Design review of a minibinder against GlcG

This site on GlcG, a protein from Pseudomonadota, poses a problem of mixed chemistry. Nonpolar side chains lie among charged groups, amides and stretches of loop, so a binder has to cover greasy surface while compensating any polar group it cuts off from water.

Target sequence: MPTKHYLDQQQVSAILDAAEREAEANGFAVTIAVADDGGYLLGLRRLDGAAPFSAEVAAAKARSAAIGRKETQVFEDMINNGRNAFISAPMQGLMSGGVPVIIDGQVAGSVGVSGVKPEQDIQVARAGVSAVL

Starting binder, 67 residues: MSAPLLQLKEDIERFKSDGNGPVSAPYQYLLYYAQKHVSDVDMIQEFRKAVKKEDFDALLAVIDKYS

Predicted structure:
Amino acid sequence: MPTKHYLDQQQVSAILDAAEREAEANGFAVTIAVADDGGYLLGLRRLDGAAPFSAEVAAAKARSAAIGRKETQVFEDMINNGRNAFISAPMQGLMSGGVPVIIDGQVAGSVGVSGVKPEQDIQVARAGVSAVL
Amino acid sequence: MSAPLLQLKEDIERFKSDGNGPVSAPYQYLLYYAQKHVSDVDMIQEFRKAVKKEDFDALLAVIDKYS
């Protein structure tokens, strides 16, 4: 029987804690979302000062990274370089700031971050992912 | 003007009047909303370019063009 990696709640908490520490160390007011390998939300933390709408955007980025199996920057770059077919994909977080959690070559889940500049969103998301690698 | 374009226009005008929000957060939300509610691929592509510039007047021009 095939097996898959998944994120349990202890790992979700570790991801959220690490991403929050990175955001706080840099003064970034963001929402951090963690999703499973199917893109469904496992946890979310909206930091003080983050705009309320960042919660939806962060979750959308996490979903897109999980089901797309790549950092969402890859999809944003493809669309910006003229690959319009991805605009019709069933994903709305095709913007930088989503990072998949890859363990043993398999996507176990993802982290999505929104609230600051794209490269800063990615920085926080990667810090979260590193907590469970 | 379609309901999603009207909502985008209202949100853009609201964000323009607010001088205190995070620099990139409004633009990412506007793009997320457009990708979720607008089906016109050409509109979304032009909207992405204006989002990249972080230019509310460029975003409004895209709305007007596709209204």
């Amino acid at each position: 029987m095939p097996t898959k990696h998944y994120l349990d709640q202890q790992q979700v908490s570790a991801i959220l804690d690490a991403a929050e520490r990175e955001a706080e160390a840099n003064g970034f007011a963001v929402t951090i979302a963690v999703a499973d390998d199917g893109g469904y939300l496992l946890g979310l933390r909206r930091l003080d000062g983050a705009a309320p709408f960042s919660a939806e955007v962060a979750a959308a980025k996490a979903r897109s990274a999980a089901i797309g199996r790549k950092e969402t920057q890859v999809f944003e770059d493809m669309i910006n370089n003229g690959r319009n077919a991805f605009i019709s994909a069933p994903m709305q977080g095709l913007m930088s700031g989503g990072v998949p959690v890859i363990i043993d070559g398999q996507v176990a889940g993802s982290v999505g971050v929104s609230g600051v500049k794209p490269e800063q969103d990615i920085q926080v998301a990667r810090a979260g992912v590193s907590a469970v690698l | 003007m379609s309901a999603p374009l009207l909502q985008l226009k209202e949100d853009i005008e609201r964000f323009k009047s607010d001088g205190n929000g995070p620099v990139s957060a409004p633009y990412q939300y506007l793009l997320y909303y457009a990708q979720k509610h607008v089906s016109d691929v050409d509109m979304i592509q032009e909207f992405r370019k204006a989002v990249k510039k972080e230019d509310f007047d460029a975003l409004l021009a895209v709305i007007d063009k596709y209204s």

All structures and outcomes here are computed, from assessments of predicted interfaces, and none is measured. Each candidate makes one or more swaps in the parent sequence, meaning the best design so far. Residues belong to the binder unless marked as the target's.

1. S24A changes a helix 2 serine that only grazes target V116, K117 and P118. The swap is predicted to be harmful, and S24 stays. The candidate cannot be placed reliably on the target, so there are no contacts to explain the loss, though the hydroxyl may matter more than its light touch suggests.

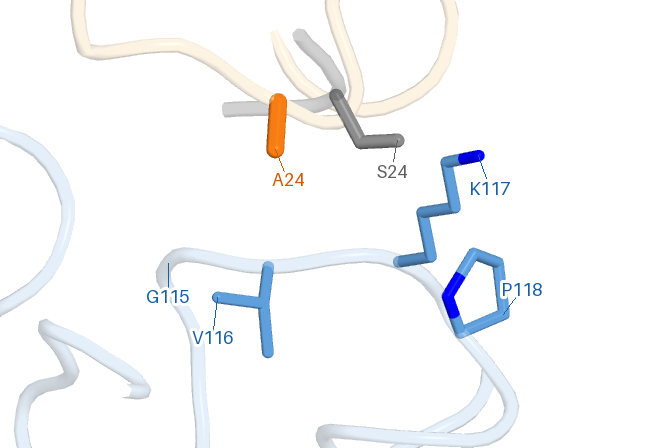
S24A beside target G115, V116, K117 and P118, with the old side chain gray, the new one orange and target residues blue. Dashes in these pictures mark polar contacts in a single prediction; the text counts only contacts that most of the models share.

2. P26W replaces a helix 2 proline that just reaches target F53. Predicted binding is stronger, and this becomes the parent sequence. W26 packs against target F53, probably covering more of the ring than proline can. Elsewhere, Q28 gains a hydrogen bond to the backbone of target V116, while V41 loses its packing with target N84.

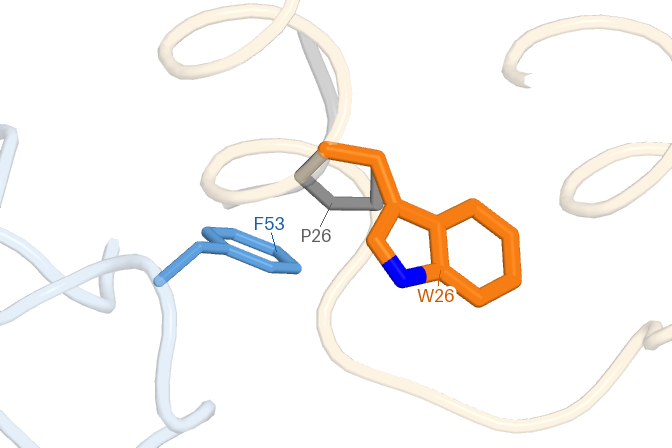
P26W next to target F53.

3. I44R puts arginine in place of a helix 3 isoleucine resting on target I87. The candidate outperforms the parent sequence by a wide margin in silico and is carried forward. R44 keeps that packing and adds a hydrogen bond to the same residue's backbone. Q35 gains bonds to the backbone of target I87 and M91, although Q28 loses those to target S114, D121 and the V116 backbone. Arginine likely suits this spot because its stem supplies nonpolar contact while its tip satisfies a carbonyl.

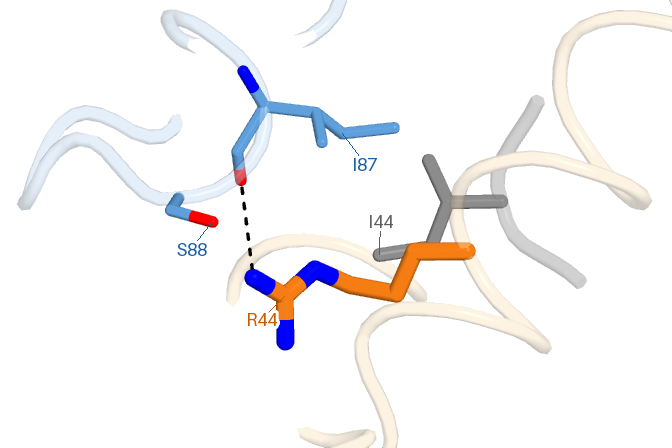
I44R with target I87 and S88.

4. A25F enlarges a helix 2 alanine that sits against target F53 and G115. It is predicted to destabilize the complex severely, and A25 is retained. No dependable binding arrangement emerges. A plausible reason is that the helix lies too close to the target here to admit a phenyl ring.

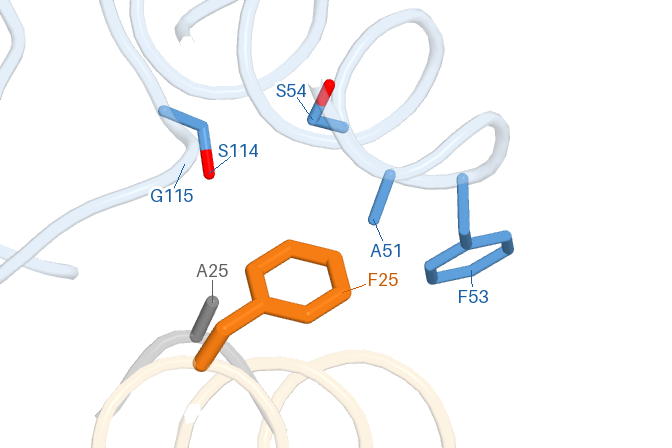
A25F among target A51, F53, S54, S114 and G115.

5. S24E and Q35W come together in helix 2. S24 brushes target V116, K117 and P118, while Q35 packs against target Q92 and hydrogen-bonds to the backbone of target I87 and M91. Predicted binding is much weaker, and neither swap is kept. E24 lies against target V116 and K117, and W35 against target I87 and Q92. Losing the glutamine's backbone bonds may be the cost, but the effects of the two swaps cannot be separated.

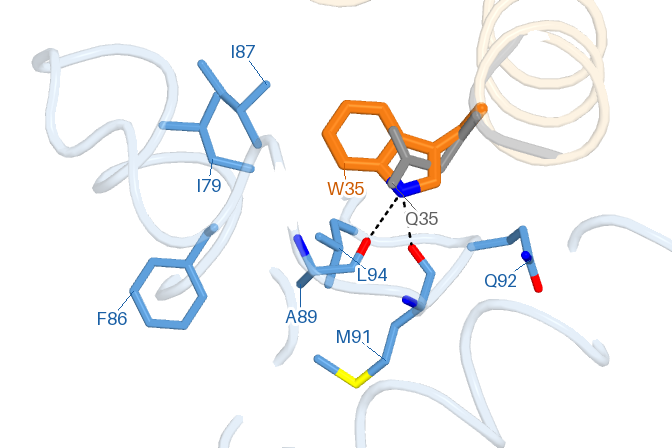
Q35W with nearby target residues, including I87, M91, Q92 and L94.

6. Q28S shortens a helix 2 glutamine that lies on target M95 and hydrogen-bonds to target K61 and the backbone of target S96. The swap is predicted to be very harmful and is dropped. S28 keeps only the bond to target K61, and packing is lost between A25 and target G115 and between Y29 and target V57. Y27 gains contacts with target E76 and P118, and K36 a salt bridge with target E56, but these apparently cannot replace glutamine's reach.

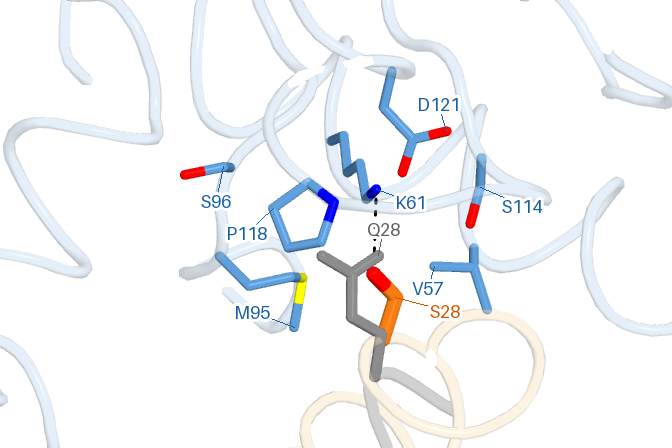
Q28S with target residues including K61, M95 and S96.

7. Q45D alters a helix 3 glutamine lying against target N84 and I87. The candidate underperforms badly in silico, so the parent sequence stands. D45 retains only target I87. Q35 and R48 lose their bonds to the target backbone, though Q28 gains bonds to target S114 and D121. A short, charged side chain is probably costly to bury beside an isoleucine.

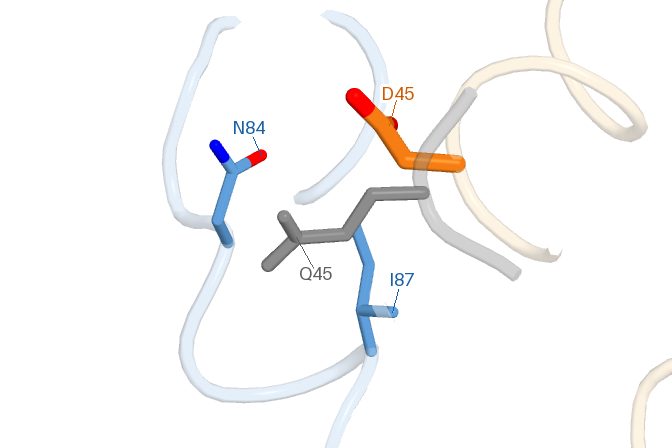
Q45D beside target N84 and I87.

8. P22V and Q45L change a loop proline that skims target G115 and the helix 3 glutamine that meets target N84 and I87. Together they are predicted to stabilize the complex greatly, and both enter the parent sequence. V22 packs against target V116, and L45 keeps the glutamine's partners. Better nonpolar contact at either position could explain the gain, so neither swap takes sole credit.

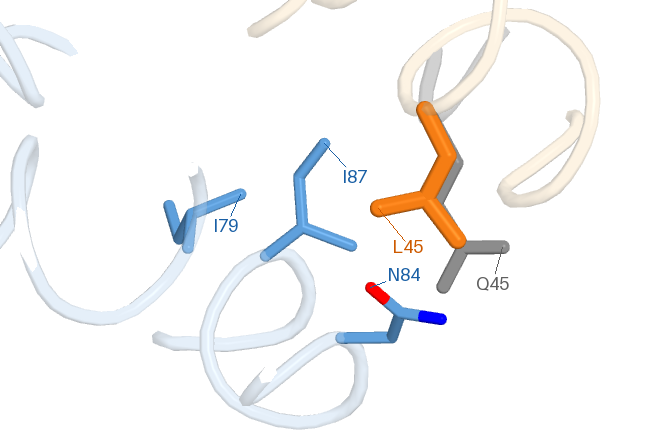
Q45L with target I79, N84 and I87.

9. L45N exchanges that leucine, seated on target N84 and I87, for a polar residue of similar size. Predicted binding is far weaker, and L45 stays. N45 packs only with target I87, and Q35 loses its backbone bonds and its contact with target L94. The resemblance to the aspartate result suggests that a short polar group fits poorly here even without a charge.

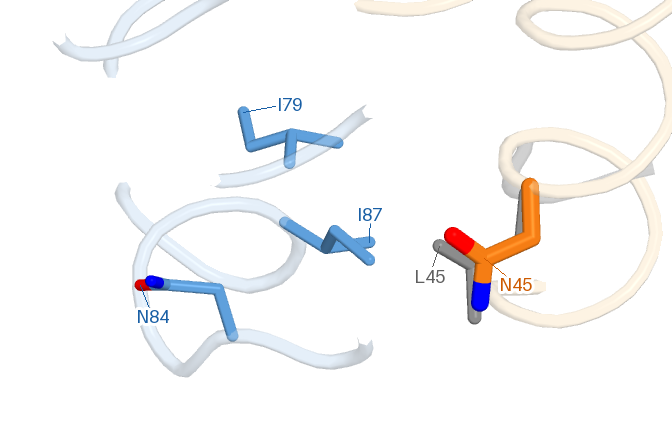
L45N with target I79, N84 and I87.

10. K36L removes the charge from a helix 2 residue leaning on target Q92. The swap is predicted to be harmless but brings no clear gain, so the parent sequence keeps K36. L36 makes the same contact, which suggests that lysine's hydrocarbon portion is all this packing needs.

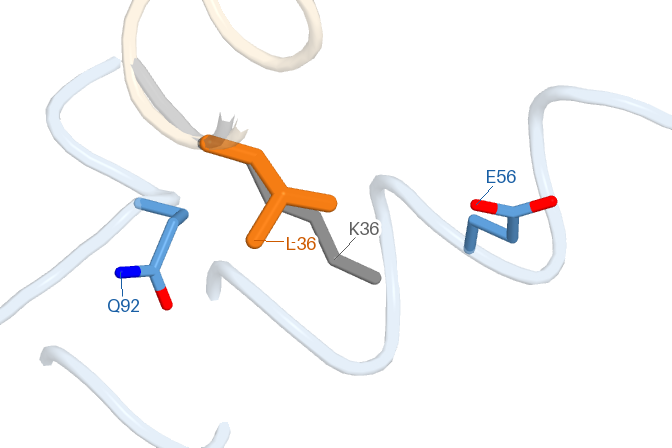
K36L near target E56 and Q92.

11. R44W replaces the helix 3 arginine that both packs against target I87 and bonds to its backbone. A large destabilization of the complex is predicted, and R44 remains. W44 contacts target I79 and I87 without the backbone bond. R48 and K52 gain hydrogen bonds, but V22 leaves target V116, and Q28 and Y32 lose their bonds to target S96 and E56, respectively. With isoleucine also inferior, nonpolar contact alone seems insufficient here.

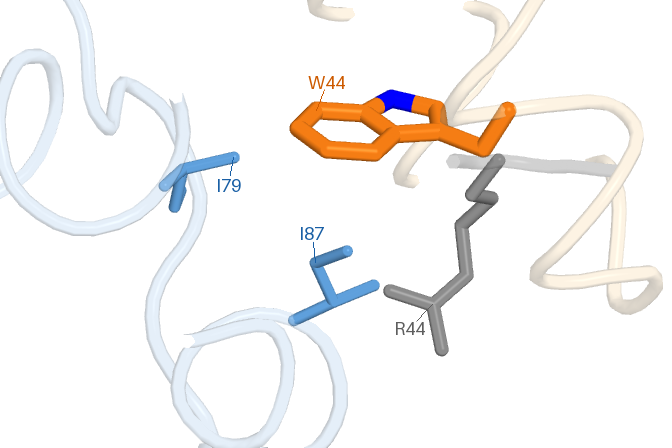
R44W beside target I79 and I87.

12. Y29F and L45K remove the hydroxyl from a helix 2 tyrosine on target F53 and V57, and put a charge where leucine meets target N84 and I87. The pair is predicted to be very harmful and is discarded. The modelled complex is too uncertain for contacts to be read. Lysine may suit position 45 poorly, as aspartate does, but Y29F could also be responsible.

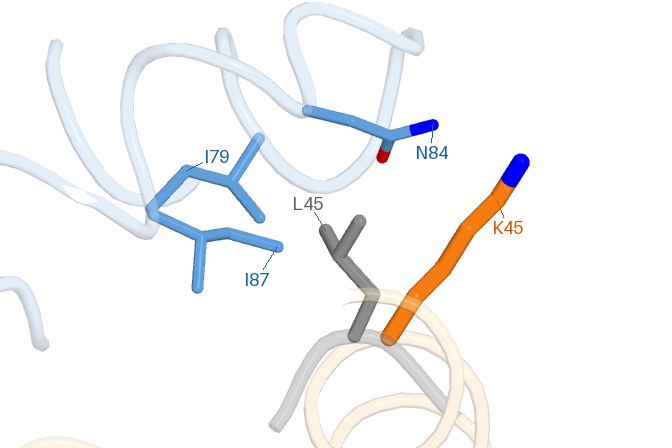
L45K with target I79, N84 and I87.

13. R48K changes a helix 3 arginine that rests on target I79 and hydrogen-bonds to the backbone of target L94. In silico the candidate underperforms heavily, and R48 is kept. K48 still meets target I79 and forms a salt bridge with target E76, but the backbone bond disappears. So do the V22, Q28 and Y32 contacts lost with R44W, although Q28 finds target S114 and D121. Arginine's reach and bonding geometry probably matter more than its charge alone.

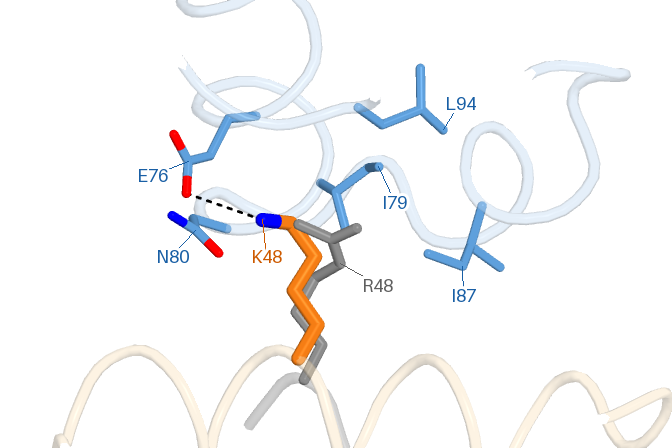
R48K among target E76, I79, N80, I87 and L94.

14. L45Y introduces an aromatic ring where leucine touches target N84 and I87. Predicted binding is weaker, leaving the parent sequence unchanged. Y45 keeps both partners and adds target I79, so the contacts do not explain the decline. The rigid ring or its hydroxyl may be harder to accommodate.

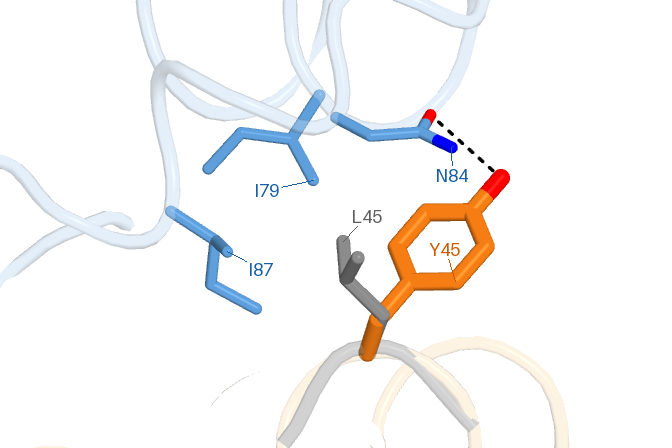
L45Y with target I79, N84 and I87.

15. Q28S recurs, now alongside V22 and L45, again replacing the glutamine that engages target K61, M95 and the S96 backbone. It is predicted to be harmful and is not adopted. S28 holds only target K61. S24 and Y27 gain contacts with target K117 and E76, respectively, but V22, A25 and Y29 each lose packing. Taken together, the two serine candidates suggest that Q28 helps seat helix 2.

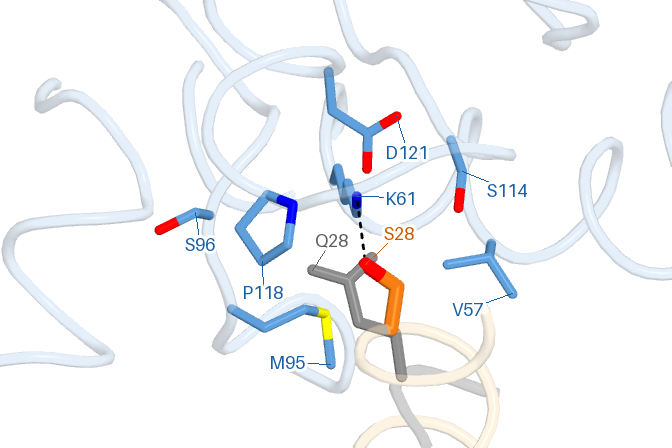
Q28S with target residues including V57, K61, M95 and S96.

16. L30A trims a helix 2 leucine that has no consistent contact with the target. Predicted binding is essentially unchanged, and L30 stays. A30 likewise finds no lasting partner, although A25 gains packing with target F53. This position probably contributes little directly to the interface.

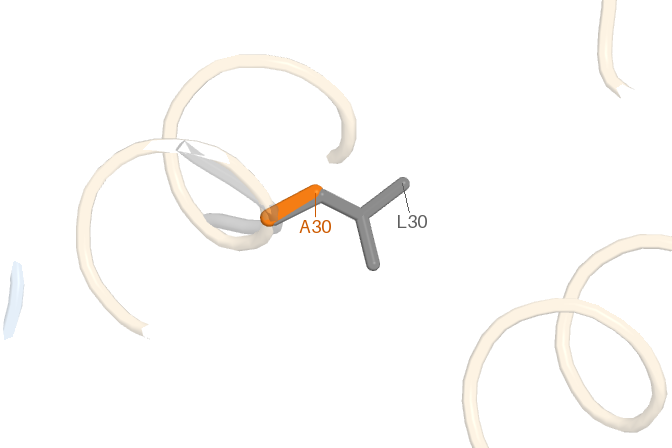
L30A, with no target residue near enough to be drawn.

17. V41I adds a carbon to a helix 3 valine in glancing contact with target I87 and S88. The candidate performs about level with the parent sequence in silico and is not carried forward. I41 touches the same residues just as lightly, so the extra carbon presumably buries little surface.

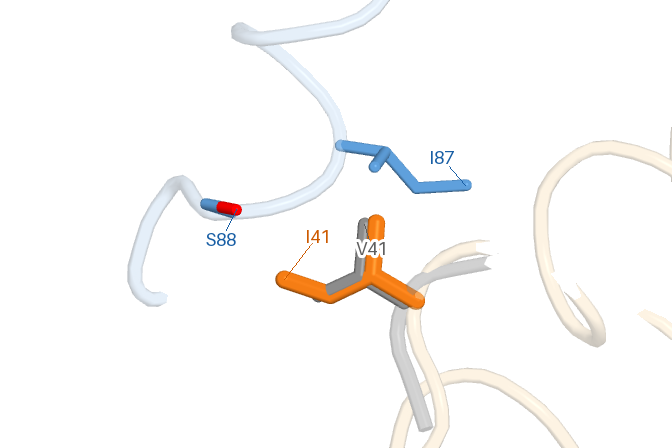
V41I near target I87 and S88.

18. K52N replaces a helix 3 lysine lying against target N80. The predicted effect is neutral, and K52 is retained. N52 hydrogen-bonds to target N80, and A25 gains packing with target F53. The new bond may simply offset the lysine's lost contact.

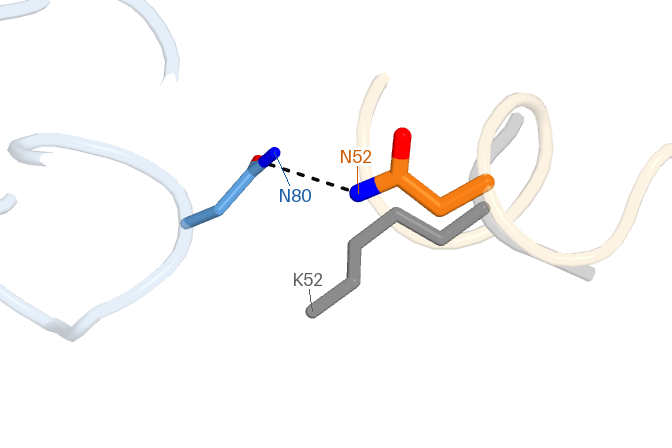
K52N beside target N80.

The best design overall is candidate 8, which carries P22V, P26W, I44R and Q45L. Its interface is modelled with confidence, and its predicted binding is far stronger than that of the starting binder.

Final sequence: MSAPLLQLKEDIERFKSDGNGVVSAWYQYLLYYAQKHVSDVDMRLEFRKAVKKEDFDALLAVIDKYS

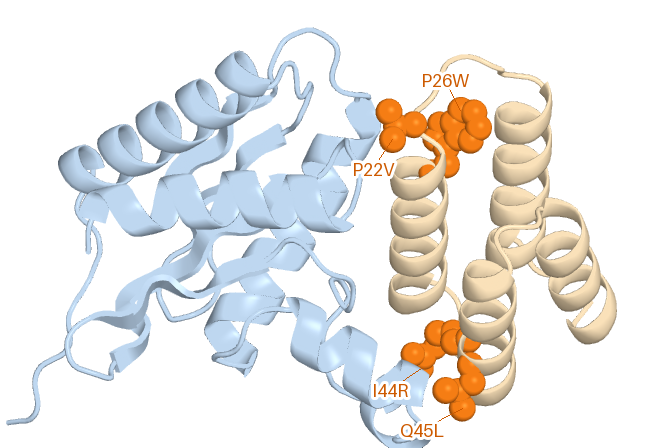
The final complex, with the target pale blue, the binder pale orange and side chains that differ from the start as orange spheres.

Along helix 2, the predictions favor side chains sized to their surroundings. Tryptophan at 26 joins F15 and Y29 around target F53, whereas position 25, against target G115, does much better with alanine than phenylalanine. Glutamine at 28 reaches target K61, M95 and S96. Serine is preferred to alanine at 24 and bonds to the backbone of target V116 in the final model. Q35 bonds to the backbone of target I87 and M91, and loop residue V22 packs against target V116, though neither position is varied alone. L31 on target M95 and Y32 on target E56, V57, A60 and Q92 also form part of the interface but remain untested.

On helix 3, the predictions favor arginines at 44 and 48, which pair packing on target I87 and I79 with hydrogen bonds to the target backbone, and a medium-sized aliphatic residue, leucine, at 45. Positions 30, 36, 41 and 52 each tolerate the one swap tried. The changes to avoid, by these predictions, are bulk at 25, a short side chain at 28, short polar residues or tyrosine at 45, and trading a hydrogen bond to the target backbone at 44 or 48 for extra packing or a salt bridge.